# Fitting a minibinder to a Bradyrhizobium cupin

A tryptophan is the landmark of this site on a cupin from Bradyrhizobium. Its indole ring offers a broad surface for packing and an NH group for hydrogen bonding. Nearby runs a strand whose backbone can pair with a binder's.

Target sequence: MTYAISTRLAPSLIGLATAAFLTLGGSMSAFAQDAVVATLPQDIHFEGQVGAVGIATLYGDPKKAGLLSERVRIPAGFKIMPHWHGETRTAIVVSGTLYYANGDQWDESKFKAYPPGSFLIEPAKISHYAMAKDGEVVLHATTIGPTSTVKIEQAKK

Starting 64-residue minibinder: SRLRVVVDLTEGHDPLLIEMLKNLPRNEDGEVVVPQEEFREAERFVAEQRRREAAEETGEAAAA

Folding the sequences together gives this model.
């Protein structure tokens, strides 16, 4: 019963498939090939809690410099409270109608409606908010990472 | 200050920024609540530190 060597897996990957990780190139981007990569809609996997905003990263890494391309799913009725990003983002409405406004305080009278095909620019550090008032909204967002989101504390009511 | 921001220190923030904020009061969700102007000042401080570190690595890119 001396599996103490095996129990150090998290910090050391030595006792397992070290050669497989190093030689397969799966853990490395060694397979950066000159091929078109396509993702069909049914193969897009959103992450996030059920009933919350779902995000699918289709290219890049939100924590690294470089191109980031994400699909965003906003559940019906969901309110994205006022916030800003450290970087400029662009977004296209893929489906549904996005209600969107600039500002640091929730005020639905400021919303404008953006149907599918709409293009939005969220400039760095400009507060904004949004809602999927008429049903689920799907966006496609692009930016140059790394990304950040800073939420504005809302006064109750 | 007029506006406060809510910061989740478990998200991918610069380690220096986390260090500057880690002892501030937190809300019920464990997030730091800080005036927006103070947060932006902390961000500027971190950016300056990173710029100085980069200049030191190149040796000649910036005035010492």
């Amino acid at each position: 019963m001396t599996y103490a060597i095996s129990t150090r897996l998290a910090p050391s990957l030595i006792g397992l498939a070290t050669a497989a990780f190093l030689t397969l190139g799966g853990s490395m981007s060694a397979f950066a090939q000159d091929a078109v990569v396509a993702t069909l809609p049914q193969d897009i996997h959103f992450e996030g809690q059920v009933g919350a905003v779902g995000i699918a990263t289709l290219y890049g890494d939100p924590k690294k410099a470089g191109l980031l391309s994400e699909r965003v799913r906003i559940p019906a009725g969901f309110k994205i409270m006022p916030h800003w990003h450290g970087e400029t983002r662009t977004a296209i409405v893929v489906s549904g109608t996005l209600y969107y406004a600039n500002g640091d305080q929730w005020d639905e009278s400021k919303f404008k409606a953006y149907p599918p095909g709409s293009f939005l620019i969220e400039p760095a550090k400009i507060s904004h908010y949004a809602m999927a008032k008429d049903g689920e909204v799907v966006l496609h967002a692009t930016t140059i990472g790394p990304t950040s989101t800073v939420k504005i504390e809302q006064a109750k009511k | 200050s007029r506006l406060r921001v809510v910061v989740d220190l478990t998200e991918g923030h610069d380690p220096l920024l986390i260090e500057m904020l880690k002892n501030l009061p937190r809300n019920e969700d464990g997030e730091v609540v800080v005036p927006q102007e103070e947060f932006r000042e902390a961000e500027r401080f971190v950016a300056e530190q990173r710029r100085r570190e980069a200049a030191e690595e190149t040796g000649e890119a910036a005035a010492a």

At the outset, the binder's first strand forms backbone hydrogen bonds from Arg4 and Val6 to target Glu153 and Lys151. Its second helix sets Gln36, Phe39, Arg40 and Glu43 around the target's tryptophan, Trp84.

All structures and effects here come from comparing computed predictions, not from measurement. Each design modifies the best one so far, called the parent sequence, and its replacements carry forward only if it does better.

## Design 1: Arg4→Met + Glu11→Arg + Glu43→Trp

When these replacements enter the starting sequence, predicted binding declines. Binder Met4 keeps the backbone bond to target Glu153 but, being uncharged, gives up the salt bridge. Binder Arg11 finds no stable partner, while Trp43 rests against target Trp84, Gly86 and Lys125. The lost charge pair may outweigh that extra packing.

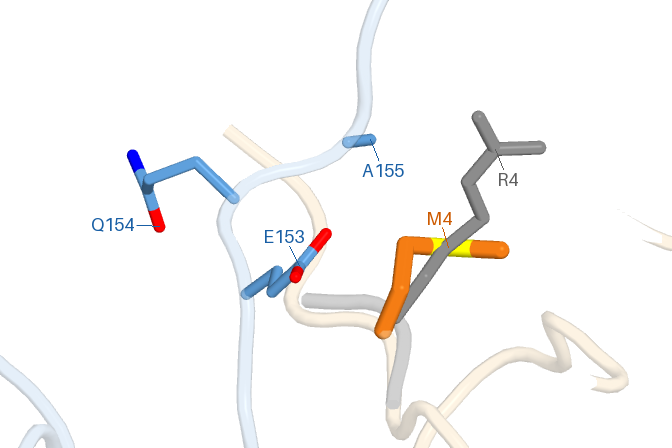
Arg4→Met beside target Glu153, Gln154 and Ala155, with the old side chain gray, the new one orange and target residues blue. Dashes in these pictures mark polar contacts in a single prediction; a bond that most other predictions lack is treated as absent in the text.

## Design 2: Arg2→His + Arg4→Asn + Arg40→Glu

In complex with the target, this variant is predicted to bind less favorably than the parent sequence. Binder Asn4 trades the salt bridge with target Glu153 for a hydrogen bond. Binder Glu40 still meets target Trp84 but loses arginine's hydrogen bond to the Lys125 backbone. Either loss could matter; binder position 2 makes no lasting contact before or after.

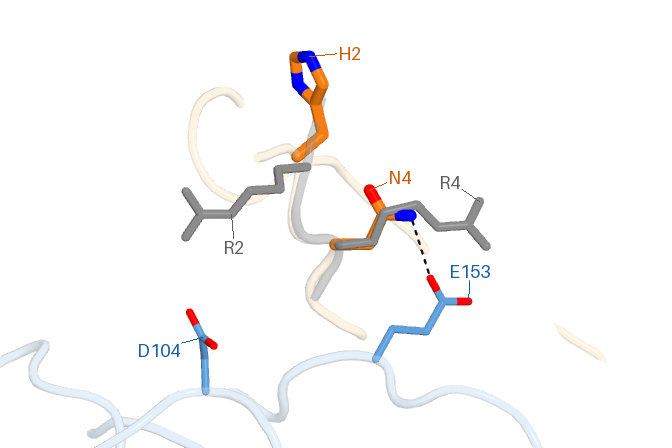
Arg4→Asn and Arg2→His, with target Asp104 and Glu153.

## Design 3: His13→Phe + Phe39→Tyr

By the model's reckoning, this variant is a far stronger binder than the parent sequence. Binder His13 had no settled contact, whereas Phe13 lies against target Ser148 and Val150. Binder Tyr39 preserves the packing on target Trp84 and Val150. Elsewhere, binder Leu3, Val5 and Glu11 gain packing, though Gln36 loses its hydrogen bond to the tryptophan.

Covering a valine with a nonpolar ring plausibly helps, but the two replacements cannot be credited separately. Both carry forward.

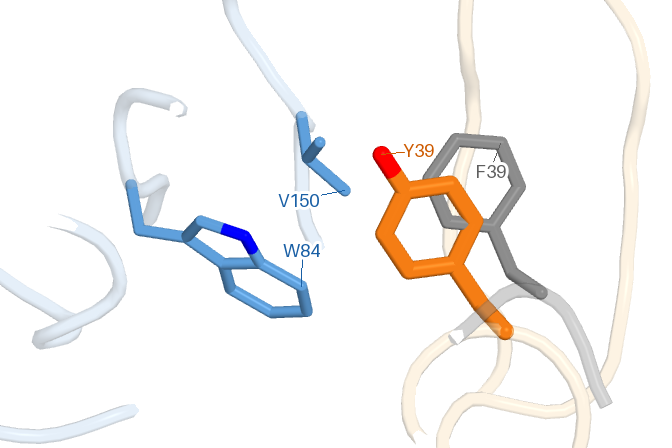
Phe39→Tyr beside target Trp84 and Val150.

## Design 4: Val6→Ser + Tyr39→Met + Glu43→Asp

The predicted effect of this trio is strongly unfavorable for binding. In the parent sequence, binder Val6 touches target Lys151 and Glu153, Tyr39 covers target Trp84 and Val150, and Glu43 reaches target Lys125. The variant cannot be placed reliably, so its contacts are unknown. Losing both a strand-favoring valine and an aromatic ring is a possible cause.

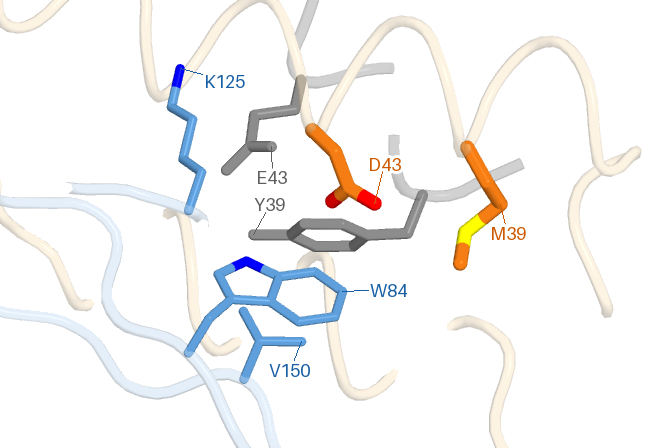
Glu43→Asp and Tyr39→Met laid onto the earlier pose, with target Trp84, Lys125 and Val150.

## Design 5: Val6→Phe + Val7→Ala

When this pair is introduced, modelled binding falls sharply. The binder's valines had rested on target Val150, Lys151 and Glu153; now no trustworthy arrangement emerges. Valine branches at its beta carbon and favors extended backbones, so removing two in a row may undermine strand pairing.

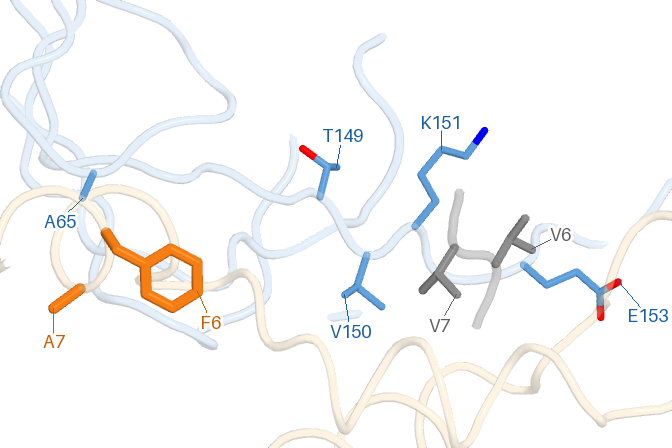
Val6→Phe and Val7→Ala laid onto the earlier pose, near target Val150, Lys151 and Glu153.

## Design 6: Leu3→Arg + Phe45→Tyr + Ala62→Pro

In the simulated complex, this variant is predicted to bind more favorably than the parent sequence. Binder Arg3 retains leucine's contact with target Ile152 and exchanges target Asp104 for Gln105. Binder positions 45 and 62 have no persistent target contact in either form.

Arginine's hydrocarbon stem and charged tip may suit this mixed surface, although no salt bridge appears and the other replacements could act indirectly. All three join the parent sequence.

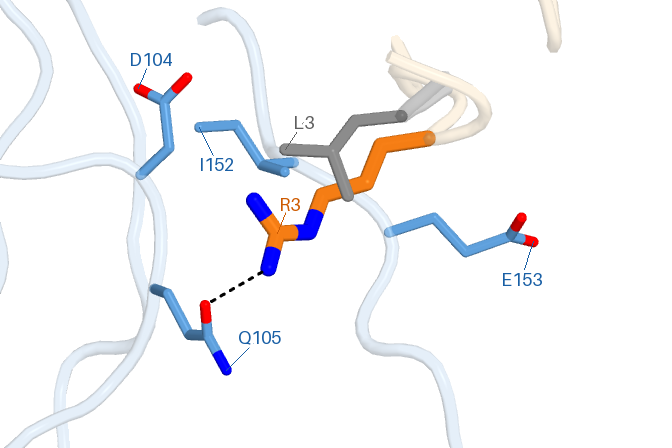
Leu3→Arg among target Asp104, Gln105, Ile152 and Glu153.

## Design 7: Val6→Tyr + Val7→Met + Gln36→Ile

The model rates this variant a much weaker binder than the new parent sequence. It also docks differently. Binder Tyr6 abandons the pairing with target Lys151 for contact with Thr88, and binder Met7 disengages. Binder Ile36 leaves target Trp84 and Asp104 to bond with the Glu153 backbone. The new contacts apparently cannot substitute for the original pairing.

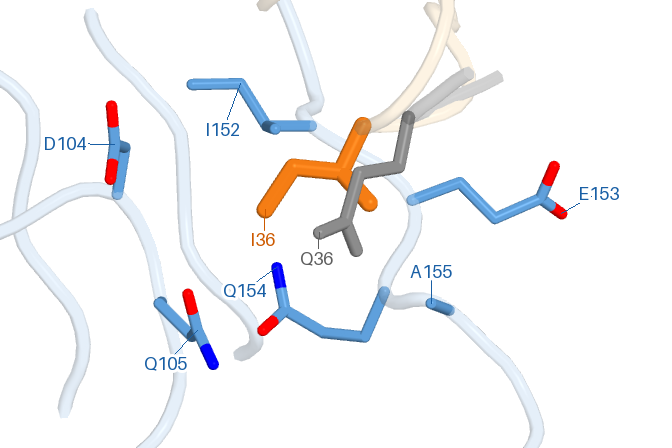
Gln36→Ile with the old binder laid onto the new pose, near target Gln105, Ile152 and Glu153.

## Design 8: Gly12→Arg + Phe13→Glu + Arg40→Glu

For this combination, the computed effect on binding is very unfavorable. The binder shifts, and its Arg12 forms a salt bridge with target Glu70 while losing the backbone bond to Thr147. Binder Glu13 forfeits the ring's packing on target Ser148 and Val150, and binder Glu40 only grazes target Trp84. A new salt bridge seems poor compensation for these losses.

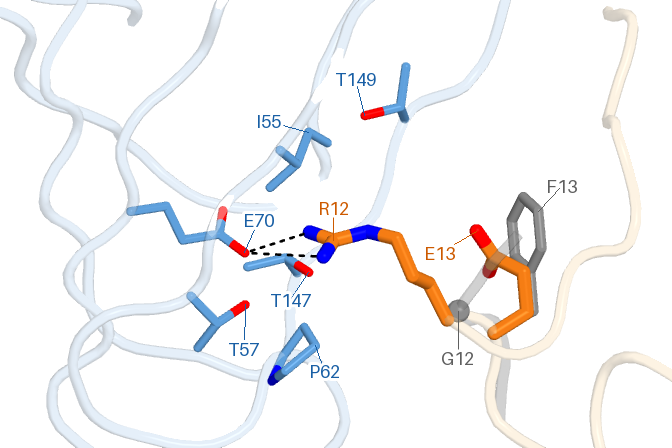
Gly12→Arg and Phe13→Glu, with target Pro62, Glu70, Thr147 and Thr149.

## Design 9: Val6→Leu + Glu11→Ser

With these replacements in the parent sequence, predicted binding weakens. Binder Leu6 stays paired with target Lys151 and adds contact with Glu153. Binder Ser11, perhaps too short, loses the hydrogen bond to the target's Thr149 backbone. The binder's Val7 packing and its Gln36 and Glu43 hydrogen bonds also disappear, suggesting a wider loosening.

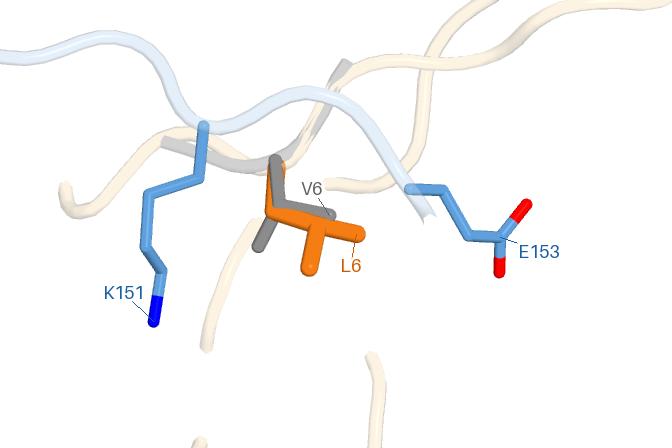
Val6→Leu beside target Lys151 and Glu153.

## Design 10: Val5→Lys + Gln36→Tyr + Tyr39→Ile

Simulations predict far less favorable binding for this variant than for the parent sequence. All three original binder residues touched target Trp84, with Val5 also nestled against target Val150 and Ile152. No dependable placement remains to inspect, but putting a charged lysine in that nonpolar cluster would probably be costly.

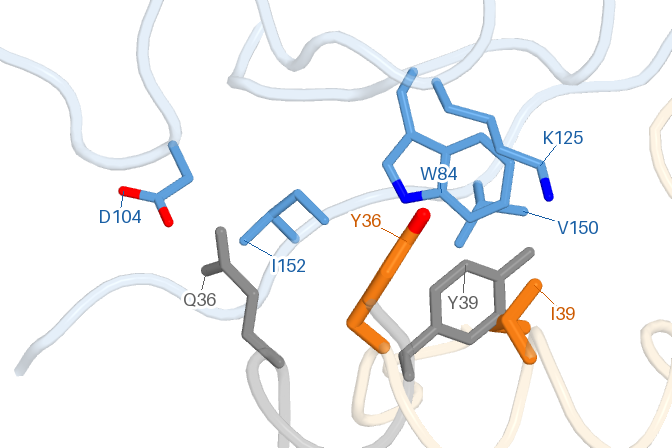
Gln36→Tyr and Tyr39→Ile, with target Trp84, Asp104, Val150 and Ile152.

## Design 11: Gly12→Tyr + Phe13→Leu + Arg40→Ile

As modelled, this variant is a far weaker binder than the parent sequence. Binder Tyr12 touches target Lys63 instead of bonding to Thr147, and binder Leu13 holds no stable contact. Binder Ile40 remains on target Trp84, but its side chain cannot hydrogen-bond to the Lys125 backbone. Nonpolar character alone seems insufficient at these positions.

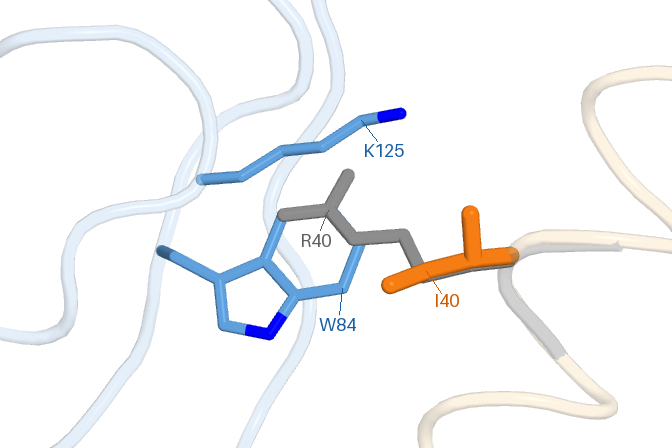
Arg40→Ile beside target Trp84 and Lys125.

## Design 12: Gly12→Met + Arg40→Phe

The expected effect of this pair on binding is heavily unfavorable. Binder Met12 loses the backbone bond to target Thr147, while binder Phe40 meets target Trp84 and Lys125 without hydrogen bonding. The binder shifts, and its Val5 leaves target Trp84 and Ile152. Since binder Phe13 is retained, that ring alone evidently cannot hold the arrangement.

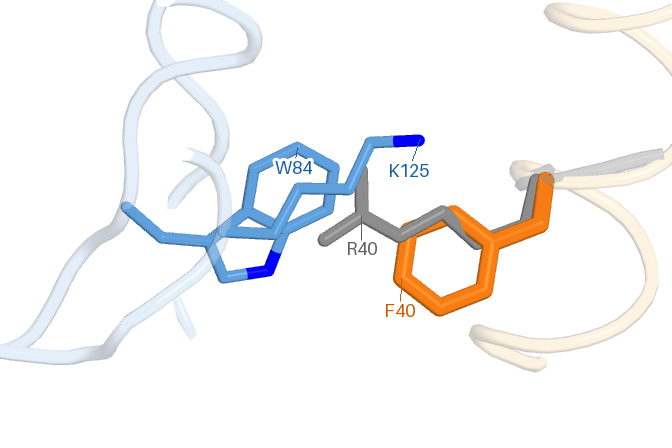
Arg40→Phe beside target Trp84 and Lys125.

## Design 13: Arg3→Leu + Glu38→Leu + Arg40→Phe

When these three are introduced, computed binding drops steeply. Binder Leu3 moves from target Gln105 and Ile152 to Asp104, and binder position 38 stays out of contact. Binder Phe40 again lacks the hydrogen bond to target Lys125. Even the unchanged binder Gly12 loses its bond to target Thr147, suggesting that separate parts of the interface depend on one another.

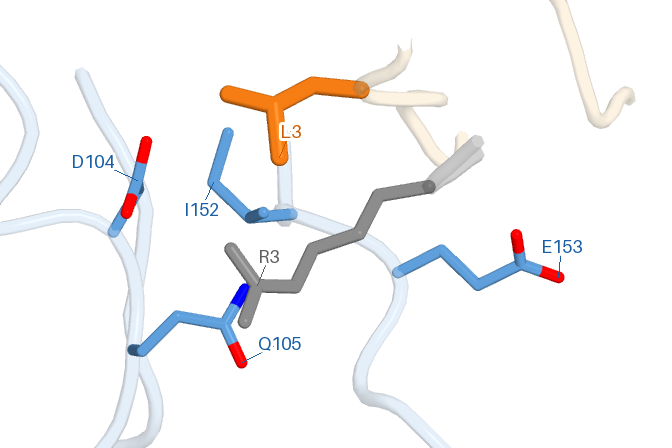
Arg3→Leu among target Asp104, Gln105, Ile152 and Glu153.

## Design 14: Phe13→His + Tyr39→Trp

From simulations of the complex, this variant is expected to bind much less favorably than the parent sequence. Binder His13 keeps contact with target Ser148 but not Val150, while binder Trp39 has the same partners as tyrosine. The more polar histidine may cover the valine poorly, consistent with design 3, though tryptophan's bulk could also contribute.

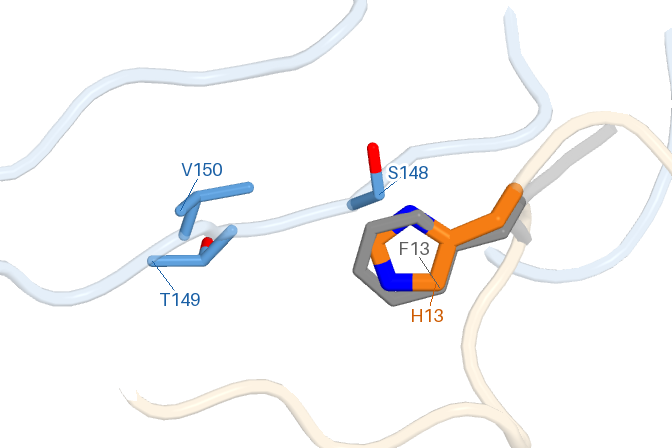
Phe13→His beside target Ser148, Thr149 and Val150.

## Design 15: Gly12→Asn + Gln36→Phe

By the model's estimate, this variant is a weaker binder than the parent sequence. Binder Asn12 preserves the backbone bond to target Thr147 and adds hydrogen bonds with Pro146 and Ser148. Binder Phe36 lies against target Trp84 and Ile152 but loses the bond to Asp104, and binder Arg3 leaves target Gln105. With gains alongside losses, the contacts do not clearly explain the decline.

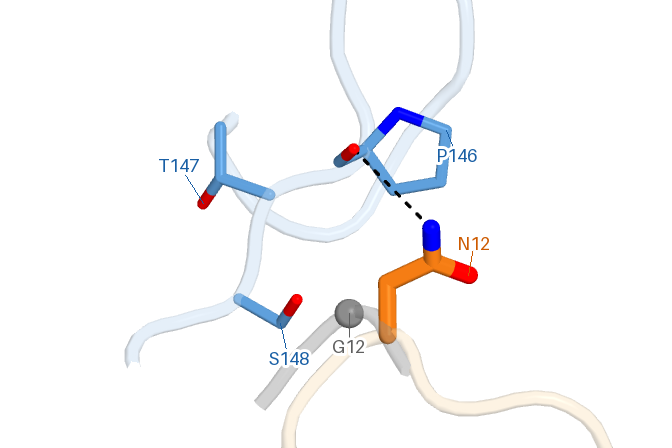
Gly12→Asn beside target Pro146, Thr147 and Ser148.

## Design 16: Arg3→Leu + Phe13→Tyr + Arg40→Tyr

This set is predicted to be highly unfavorable for binding. Binder Leu3 again settles on target Asp104, binder Tyr13 merely brushes target Thr149, and binder Tyr40 lacks the bond to target Lys125. The binder's Val5 and Val7 lose packing too. An added hydroxyl may fit badly at position 13, but its effect is not isolated here.

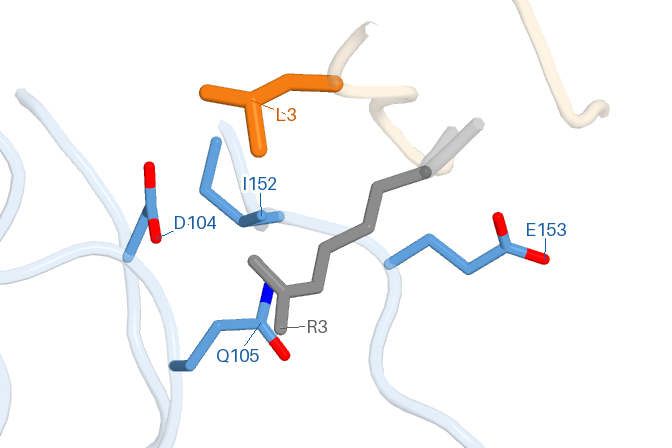
Arg3→Leu with target Asp104, Gln105, Ile152 and Glu153.

## Design 17: Val6→Glu + Glu11→Asn + Gln36→Ile

Once these replacements are made, predicted binding declines greatly. The binder adopts another orientation, with its Glu6 detached, its Asn11 on target Ile126, and its Ile36 bonded to the target's Glu153 backbone. Design 7 gave Ile36 the same contacts. Both designs also remove binder Val6, so either change could drive the rearrangement.

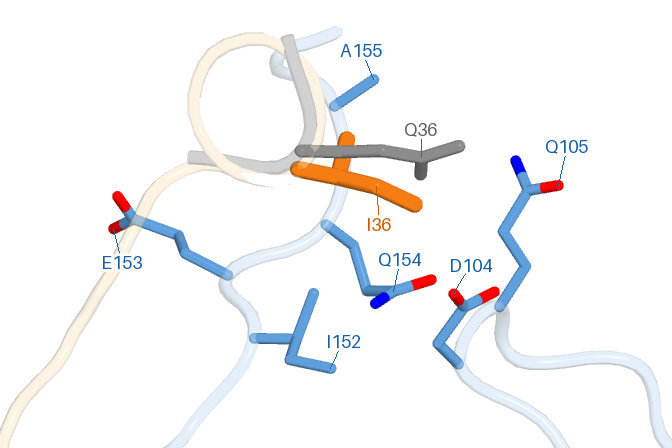
Gln36→Ile with the old binder laid onto the new pose, near target Gln105, Ile152, Glu153 and Gln154.

## Design 18: Arg3→His + Glu11→Tyr

In the modelled complex, this variant is predicted to bind far less favorably than the parent sequence. Binder His3 still touches target Ile152 but no longer Gln105. Binder Tyr11 leans on target Lys63 in place of bonding to the Thr149 backbone, and binder Glu43 loses its hydrogen bond to target Trp84. Long, flexible polar side chains may fit here better than rings.

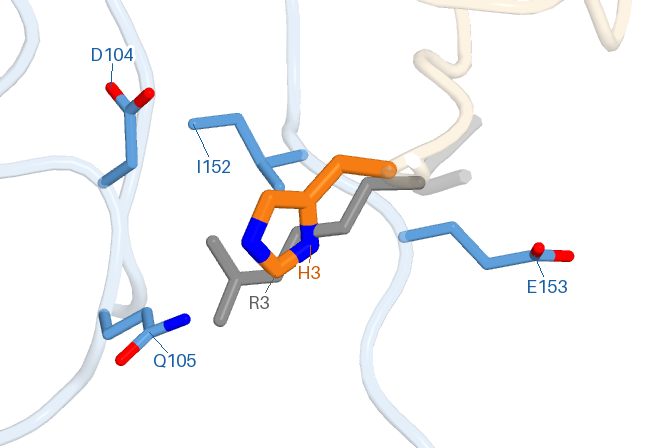
Arg3→His among target Asp104, Gln105, Ile152 and Glu153.

## Design 19: Arg3→Leu + Gly12→Arg + Phe13→Gln

The model judges this variant a much weaker binder than the parent sequence. Binder Leu3 returns to target Asp104, binder Arg12 loses the bond to target Thr147, and binder Gln13 finds no lasting partner. As the binder shifts, its Val5 and Val7 shed packing. As in design 8, releasing the loop may unsettle the neighboring strand.

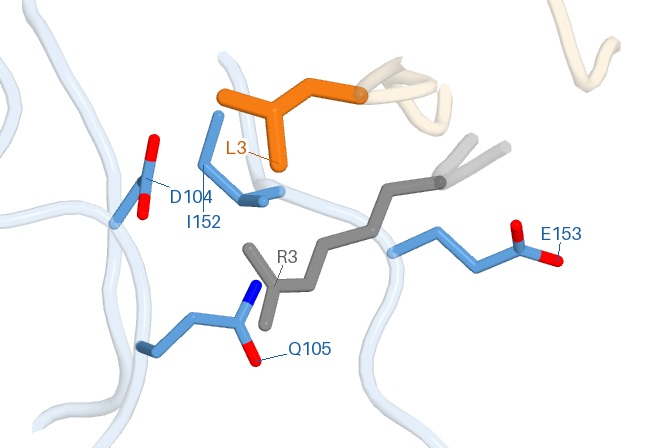
Arg3→Leu near target Asp104, Gln105, Ile152 and Glu153.

## What this target wants from a binder

Design 6 is the best overall, combining Leu3→Arg + His13→Phe + Phe39→Tyr + Phe45→Tyr + Ala62→Pro. It is predicted to bind far better than the start, with a confidently modelled interface.

Final sequence: SRRRVVVDLTEGFDPLLIEMLKNLPRNEDGEVVVPQEEYREAERYVAEQRRREAAEETGEAPAA

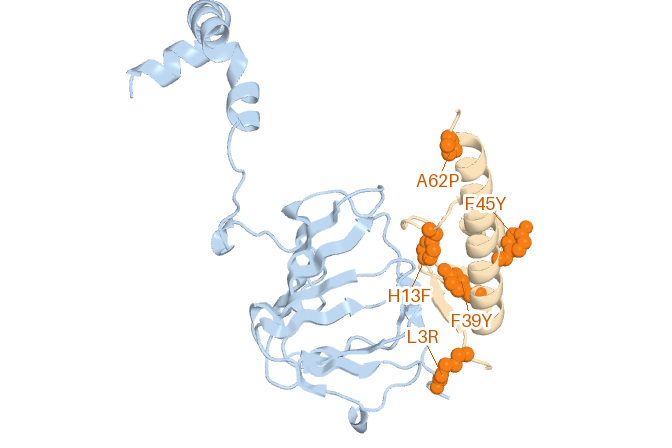
The final complex, with the target pale blue, the binder pale orange and side chains that differ from the start as orange spheres.

Because replacements come in groups, preferences at single positions are inferences. The predictions favor a valine-rich binder strand, with Val5 against target Trp84, Val150 and Ile152, Val6 paired with target Lys151, and Val7 on target Val150. Complementary charges flank it: binder Arg4 meets target Glu153, and binder Glu31, never varied, meets target Lys151. Binder position 3 appears to suit arginine, spanning target Gln105 and Ile152.

In the binder's loop, they favor Glu11 and Gly12 bonding to the backbone of target Thr149 and Thr147, followed by a nonpolar Phe13 on target Ser148 and Val150. On the binder's helix, they favor surrounding the tryptophan with an aromatic Tyr39 and long polar side chains: Gln36 bonding to target Asp104, Arg40 to the target's Lys125 backbone, and Glu43 to target Trp84 itself.

The predictions discourage charged or bulky substitutes for the strand valines, large residues at binder position 12, polar ones at 13, and giving up the arginines at 4 and 40. Above all, they favor keeping the strand pairing and its surrounding hydrogen bonds over trading them for extra packing.